Designing a nanobody against a schistosome CS domain protein

A surface that mixes hydrophobic and positively charged side chains poses a chemical problem: a binder must cover nonpolar groups while leaving charged ones with water or a polar partner. The target here, a CS domain-containing protein from Schistosomatidae, has such a site, spread over strands and loops.

Target sequence: MAYSSRDDNSVVPNYALDTSLATNKLRITIQIHGLKSSTILEFHKKLIPKLYKKASNGEIVFHLSNDGFLFEFHGLDTLKDCNYRLHVNKLPGTLDNKRSQLIVREDAVEIILIKIDDSSWSSVLSEGLHIIENEKK

Starting nanobody (VHH): QLQLVESGGGLVQAGGSLRLSCTASGSLFDDGWFRQGPGKEREFVAVIWQYFKEMYYVDSVKGRFTISRDNAKNTLYLQMNSLKSEDTAVYYCAAPVNKNTQAEHYWGKGTRVTVSS

Backbone model:
């Protein structure tokens, strides 16, 4: 029983890179046409209330590592045939996993990366992402 | 380490206005204001969520207080109008250390606001 059907159907998504938010923030935008979300407002005693969006017609896996990340999207309902995997390493410097984040919005997911040293992302804009391919079968 | 420095507090007559500022030493995601009145626990006042460009206020200040941010100056503001004696407090700015945790915030030293009748 070595087969995992989840990984067999995922493809690398199209993505865009920019630093338009700030020079020290790399934004990776993944268009997922038809992606829907629910807005969540969470109150925590004596802390800043948290506002975020949760995908309603797909499941997201997002894990940061020191020099990369894993993103997966597994579509549900109207997006059942939409399965993405973006697995990146060799980013320049160590990621700040407290400030780096994934944001869901209508028709897209945005991954915002910040390094611990708060330095520029210019090399990634010119060189692109180093994507780890996961071949099955 | 991220540092938050408040300013703009002072003594003001009831019905008056003050504008508080909070300058951050580094990038923030979401930040807001708390206050602690005499003999009371620190309580939430207002927050701005930068990415969504949304604001939220405790009911007692709605319509009187406005939170805003100047990203070029990395500065958070609280415009306080129609001040009442119950607004007397030390006002703190705050930001989460980690967007996903509930345990830690950066806190400023506070700025004292006194509203006289």
């Amino acid at each position: 029983m070595a087969y995992s059907s989840r990984d067999d159907n995922s493809v690398v998504p199209n993505y865009a890179l920019d630093t338009s938010l700030a020079t020290n923030k790399l934004r990776i935008t993944i268009q997922i046409h038809g992606l829907k979300s629910s807005t969540i407002l969470e109150f925590h005693k004596k802390l800043i209330p948290k506002l975020y969006k949760k995908a309603s017609n797909g499941e997201i896996v997002f894990h940061l590592s020191n020099d990369g990340f894993l993103f997966e999207f597994h579509g549900l309902d109207t997006l059942k045939d939409c399965n993405y995997r973006l697995h990146v390493n060799k980013l320049p410097g160590t990621l700040d996993n407290k400030r780096s984040q994934l944001i869901v919005r209508e028709d897209a997911v945005e991954i915002i990366l910040i390094k611990i040293d708060d330095s520029s992302w210019s090399s990634v804009l010119s060189e692109g992402l180093h994507i780890i391919e996961n071949e099955k079968k | 380490q991220l540092q938050l420095v408040e300013s703009g507090g002072g003594l003001v007559q009831a019905g008056g206005s003050l504008r508080l500022s909070c300058t951050a030493s580094g990038s923030l995601f979401d930040d807001g204001w708390f206050r602690q009145g005499p003999g009371k626990e620190r309580e939430f006042v207002a927050v701005i969520w930068q990415y969504f460009k949304e604001m939220y206020y405790v009911d007692s200040v709605k319509g009187r207080f406005t939170i805003s941010r100047d990203n070029a100056k990395n500065t958070l503001y609280l415009q306080m109008n129609s001040l009442k004696s119950e607004d007397t407090a030390v006002y703190y700015c705050a930001a989460p250390v980690n967007k996903n945790t509930q345990a830690e915030h950066y806190w400023g030293k506070g700025t004292r606001v006194t509203v006289s009748s």

Residues are numbered sequentially along each chain, not by an antibody convention. All structures and binding outcomes described here are computed, and none is measured.

In the starting model, binder F34, F44, V47, W49, F52, P96 and H105 lie along target residues K46 to K53. Binder Y56 meets target L41 and F43, while binder F29, N98 and K99 face the target segment from K98 to Q101. Each variant is made from the best design so far, called the baseline, and is compared with it.

1. F52G is predicted to be strongly damaging. Binder F52 rests against the target strand residues L51, Y52 and K53, whereas glycine keeps no lasting contact. Binder Q102 gains a contact with target K50, but this apparently cannot repay the loss of nonpolar packing. The starting design remains the baseline.

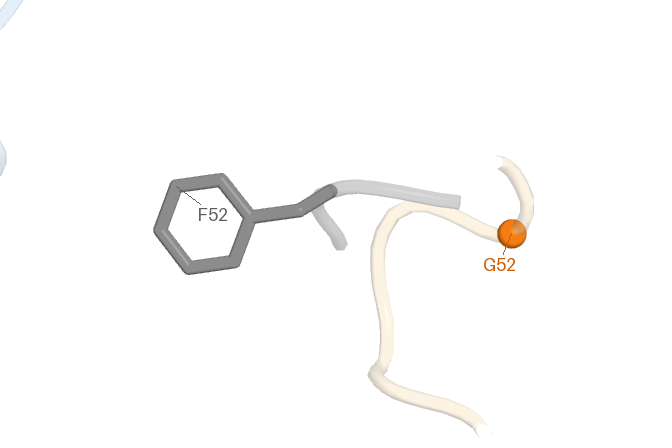
F52G is shown with the old side chain in gray and the new residue in orange; target residues, blue in close-ups, are too distant to appear here. Each close-up shows one of several predicted models, with close polar atoms joined by dashes; the text goes by what most predictions agree on, which may be fewer bonds.

2. P96M ranks far lower than the baseline. Binder P96, near the start of the third antigen-binding loop, lies against target I48, and with methionine there the calculation finds no reliable bound arrangement. Proline is compact and restricts the backbone, so a longer, flexible residue may either crowd the site or loosen the loop.

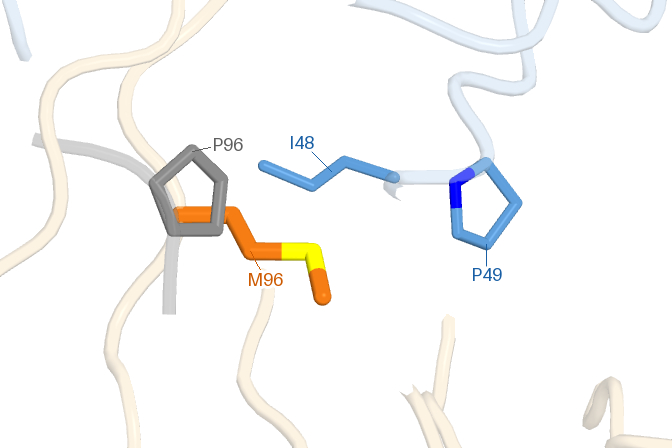
P96M is shown with target I48 and P49.

3. With S27L, predicted binding is essentially unchanged. Serine at this position in the binder's first loop only grazes target R99 and D118, and leucine only grazes R99. Elsewhere, binder Q102 comes to rest on target K50. The leucine probably buries too little surface to matter, and it is not carried forward.

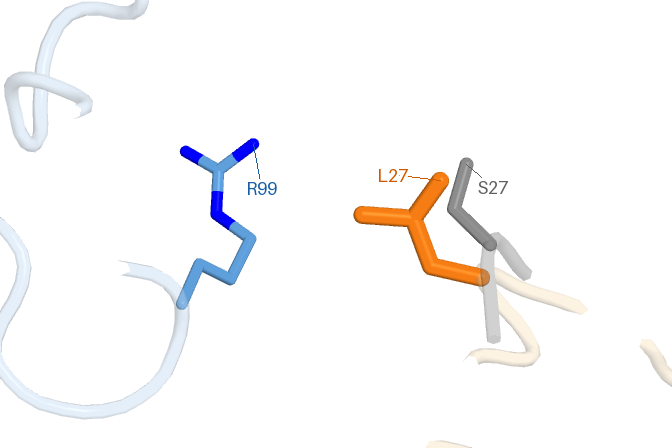
S27L is shown beside target R99.

4. F52D is strongly disfavored by the calculation. The ring that covered target L51, Y52 and K53 is gone, and the binder can no longer be placed with confidence. Aspartate might seem a good partner for target K53, but a lysine also offers a hydrocarbon stem for packing. A short carboxylate is costly to remove from water and probably suits this patch poorly.

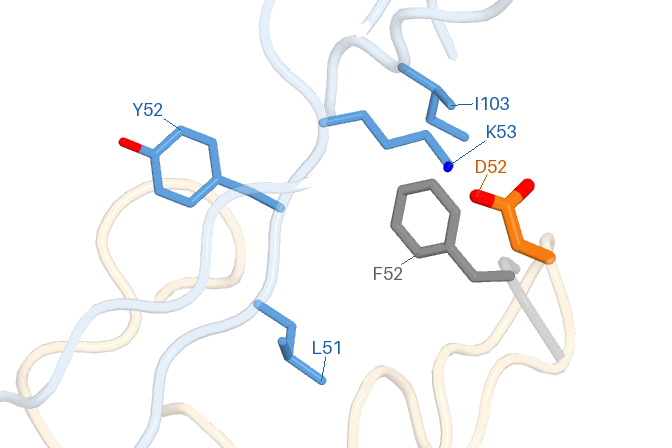
F52D is shown with target L51, Y52, K53 and I103.

5. Y56R makes predicted binding much weaker. Binder Y56 lies on target L41 and F43, and the arginine variant yields no trustworthy model of the complex. Leucine and phenylalanine make a natural bed for an aromatic ring but offer nothing to a positive charge, which is a likely reason for the loss.

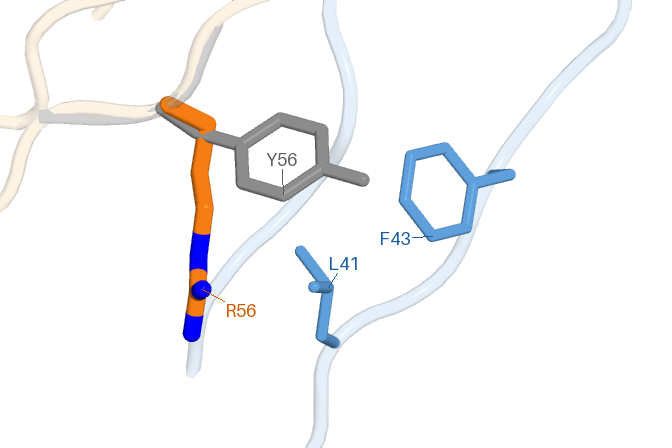
Y56R is overlaid on the earlier pose, next to target L41 and F43.

6. V97D and N98E together are predicted to be tolerated, with no clear gain. In the binder's third loop, V97 only brushes target K98, and D97 has no persistent partner. Binder residue 98 trades its contact with target K98 for a salt bridge to K25 and packing on R99. The pose shifts: among other changes, binder E54 pairs with target K53, while binder F29 leaves target R99 and binder F52 leaves target Y52. The gains and losses may simply cancel, and neither substitution is kept.

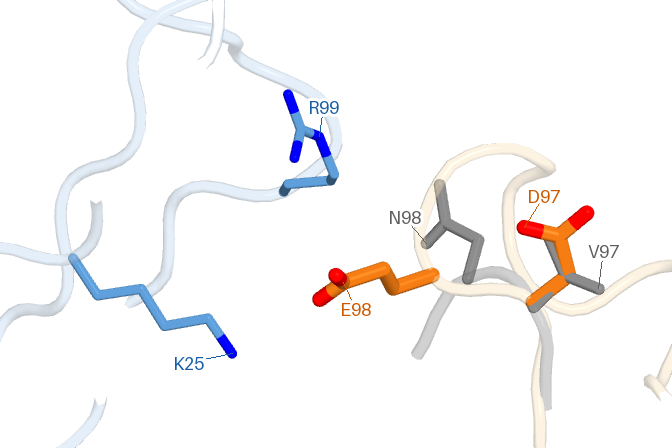
V97D and N98E are shown with target K25 and R99.

7. W49S ranks far below the baseline. Binder W49 spans target L41, P49, K50 and L51 and forms a hydrogen bond to the backbone of P49. With serine, no dependable binding mode emerges. Tryptophan combines a broad nonpolar face with a hydrogen-bond donor, and serine is presumably too small to fill the same space or reach the same partner.

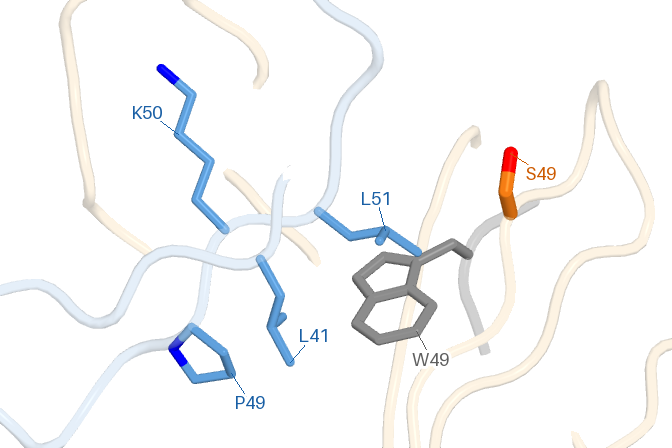
W49S is shown among target L41, P49, K50 and L51.

8. Y56D is predicted to be severely damaging. It removes the binder ring that lies on target L41 and F43 and leaves the placement of the binder uncertain. Since both charges now fare badly at this position, the likely cause is the loss of hydrophobic packing rather than the sign of the charge.

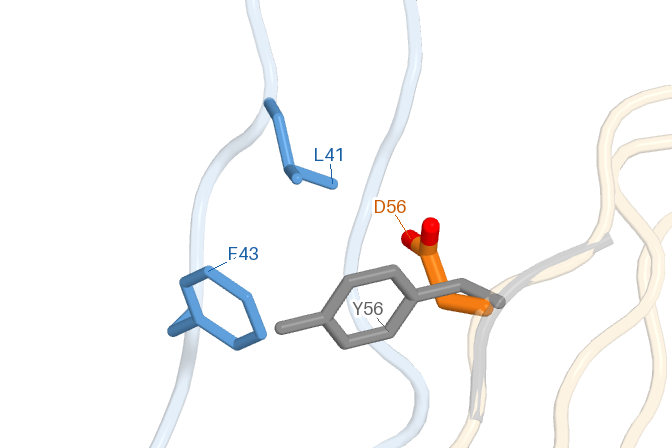
Y56D is overlaid on the earlier pose, next to target L41 and F43.

9. N98Y with K99A is predicted to be advantageous. Before the change, binder N98 touches target K98, while binder K99 forms a hydrogen bond between its own backbone and that of target K98 and leans on target Q101. Afterward, binder Y98 takes over that backbone bond and packs against target R99 and Q101, leaving binder A99 with only glancing contacts. The pose shifts, bringing binder L2 and S27 to target R99 and binder F29 to target K25, although binder V47 leaves target P49 and binder W49 leaves target K50. The tyrosine may seat the loop better, and removing a lysine may ease repulsion from this basic segment, but the two effects cannot be separated here. Both substitutions enter the new baseline.

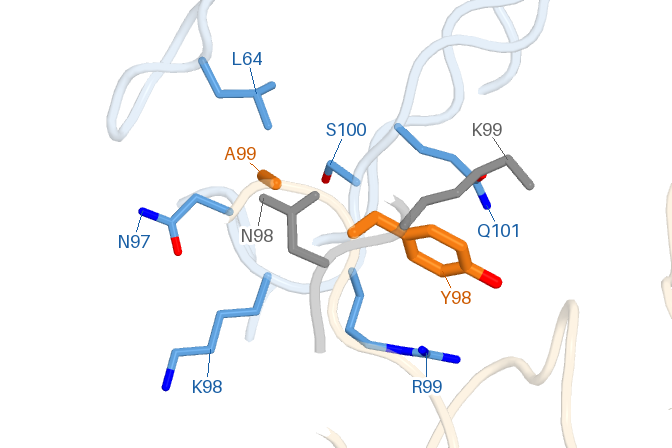
N98Y and K99A are shown with target L64, N97, K98, R99, S100 and Q101.

10. For W49K, predicted binding is far weaker. In the new baseline, binder W49 still covers target L41, P49 and L51 and bonds to the backbone of P49; the lysine variant has no reliably modelled pose. Lysine is long and can donate hydrogen bonds, so reach and a donor appear insufficient. Together with the serine result, this suggests a need for the broad, uncharged indole ring.

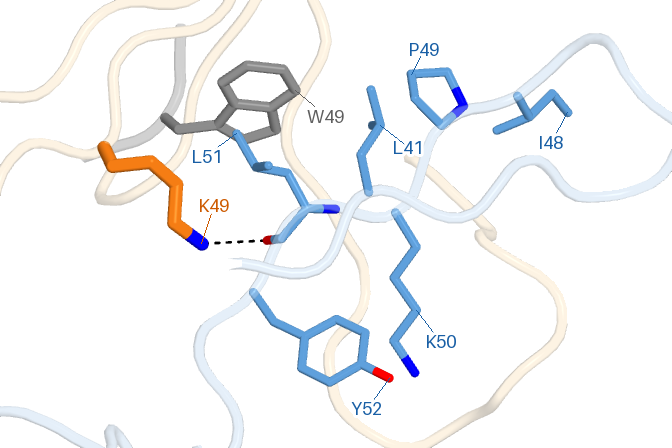
W49K is shown with target L41, I48, P49, K50, L51 and Y52.

11. F52E is heavily disfavored by the calculation. Binder E52 still reaches target L51 but gives up the phenylalanine's contacts with Y52 and K53. Some contacts form elsewhere, including binder A103 with target H44, while others are lost, including binder F29 with target I114 and binder F34 with target K46. Although longer than aspartate, glutamate seems likewise unable to replace a hydrophobic group on this strand.

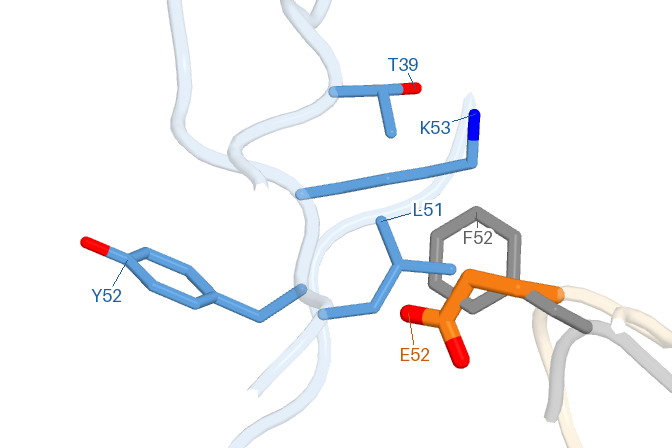
F52E is shown with target T39, L51, Y52 and K53.

12. F29Q makes predicted binding stronger. Binder F29, in the first loop, sits in a mixed environment of target K25, R99, I112 and I114. Glutamine keeps the packing on R99 and I114 and adds hydrogen bonds to target Q101 and the backbone of R99. Binder D31 also gains a salt bridge to target R99, and binder Y56 reaches target P49. The amide probably satisfies polar groups to which a phenyl ring cannot bond. F29Q joins N98Y and K99A in the baseline.

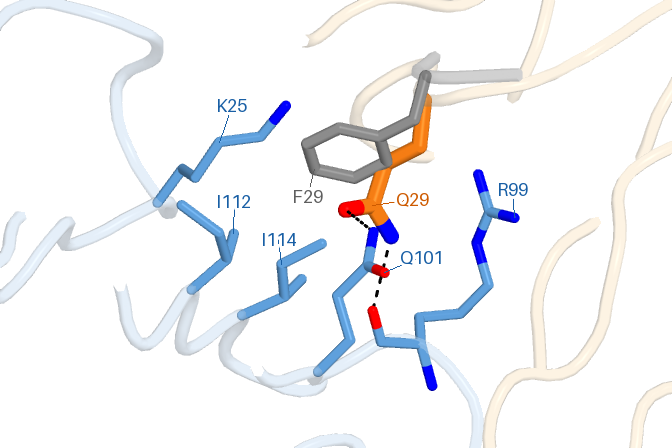
F29Q is shown among target K25, R99, Q101, I112 and I114.

13. L28W combined with Y56R ranks much lower. In the baseline, binder L28 has a backbone hydrogen bond to target K25, and binder Y56 rests on target F43 and P49. The variant cannot be positioned with any certainty. Y56R alone was strongly disfavored in the starting design and could account for this result, so the effect of L28W remains unknown.

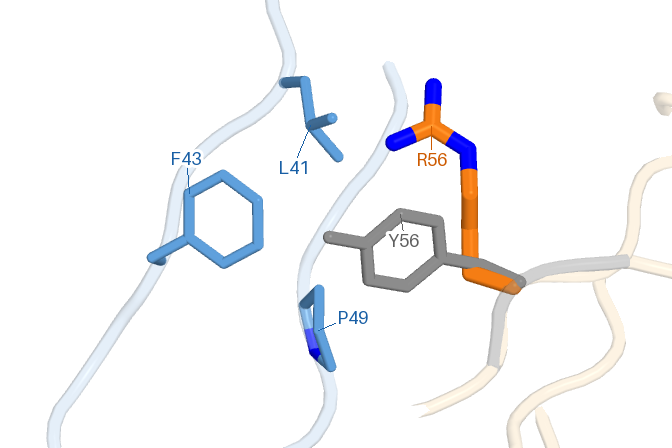
Y56R is overlaid on the earlier pose, with target L41, F43 and P49.

14. Y98V is predicted to be highly damaging. Binder V98 touches target K98 but lacks the tyrosine's backbone hydrogen bond to it, as well as the packing on target R99 and Q101. Binder Y51 gains contacts, yet binder Q29 loses its bond to target Q101 and binder D31 its salt bridge to target R99. Valine has the same backbone groups as tyrosine, so the ring probably holds the loop where this network can form. The result supports Y98 in this baseline without revealing what K99A contributes.

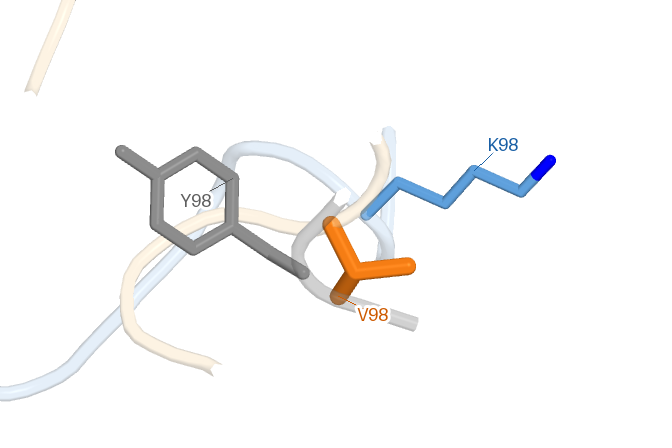
Y98V is shown beside target K98.

15. F52L ranks about level with the baseline. Binder L52 retains the packing on target L51 and Y52 but not K53, and binder W49 regains target K50. Set against glycine, aspartate and glutamate, leucine suggests that this position needs hydrophobic bulk, which need not be aromatic. The baseline keeps F52.

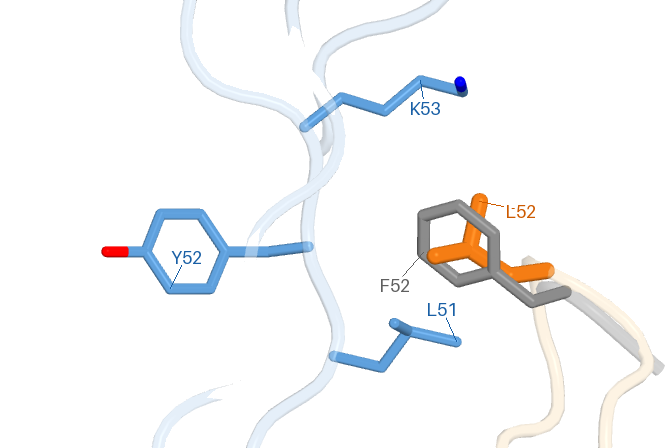
F52L is shown with target L51, Y52 and K53.

16. E104D and H105L together give much weaker predicted binding. Binder E104 forms a salt bridge with target K98, while binder H105 lies against target L47 and I48 and hydrogen-bonds to the backbone of I48. No credible complex is obtained for the variant. Aspartate may be too short for the salt bridge, and the leucine side chain cannot hydrogen-bond, so either substitution or both could be responsible.

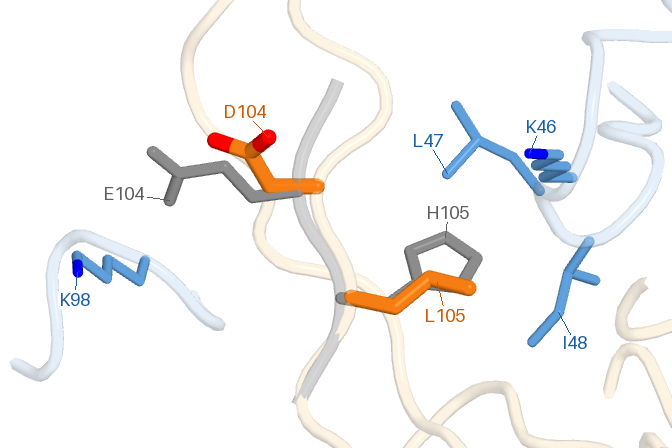
E104D and H105L are overlaid on the earlier pose, with target K46, L47, I48 and K98.

The best design overall carries F29Q, N98Y and K99A. It ranks far higher than the starting nanobody, although its predicted interface is only moderately certain.

Final sequence: QLQLVESGGGLVQAGGSLRLSCTASGSLQDDGWFRQGPGKEREFVAVIWQYFKEMYYVDSVKGRFTISRDNAKNTLYLQMNSLKSEDTAVYYCAAPVYANTQAEHYWGKGTRVTVSS

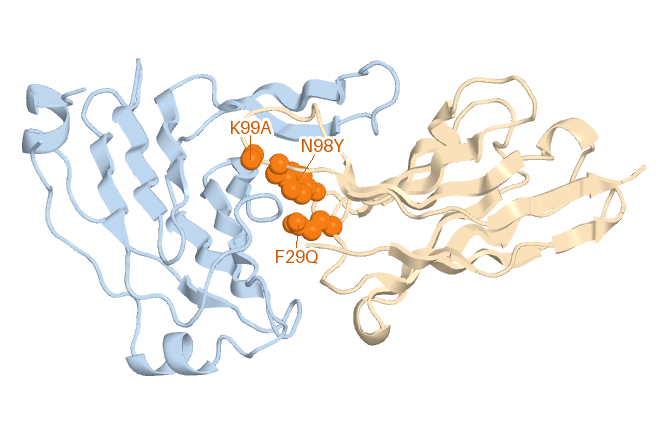
The final complex is shown with the target in pale blue, the binder in pale orange and the side chains that differ from the start as orange spheres.

The predictions favor a binder that treats the two parts of this site differently. Over target L41, F43 and the stretch from P49 to K53, they favor large nonpolar surfaces: tryptophan at binder position 49, phenylalanine or leucine at 52, and tyrosine at 56. Small or charged replacements at these positions are strongly disfavored wherever tried, even an acid beside a target lysine.

Along target K98 to Q101, the predictions favor packing combined with hydrogen bonds, including bonds to the target backbone. Glutamine at binder position 29 and tyrosine at 98, accompanied by alanine at 99, supply this, and valine at 98 is best avoided. The calculation also favors keeping binder P96 and the E104 and H105 pair. It shows no clear benefit from leucine at binder position 27 or from paired acids at 97 and 98, despite the positive charge of the site.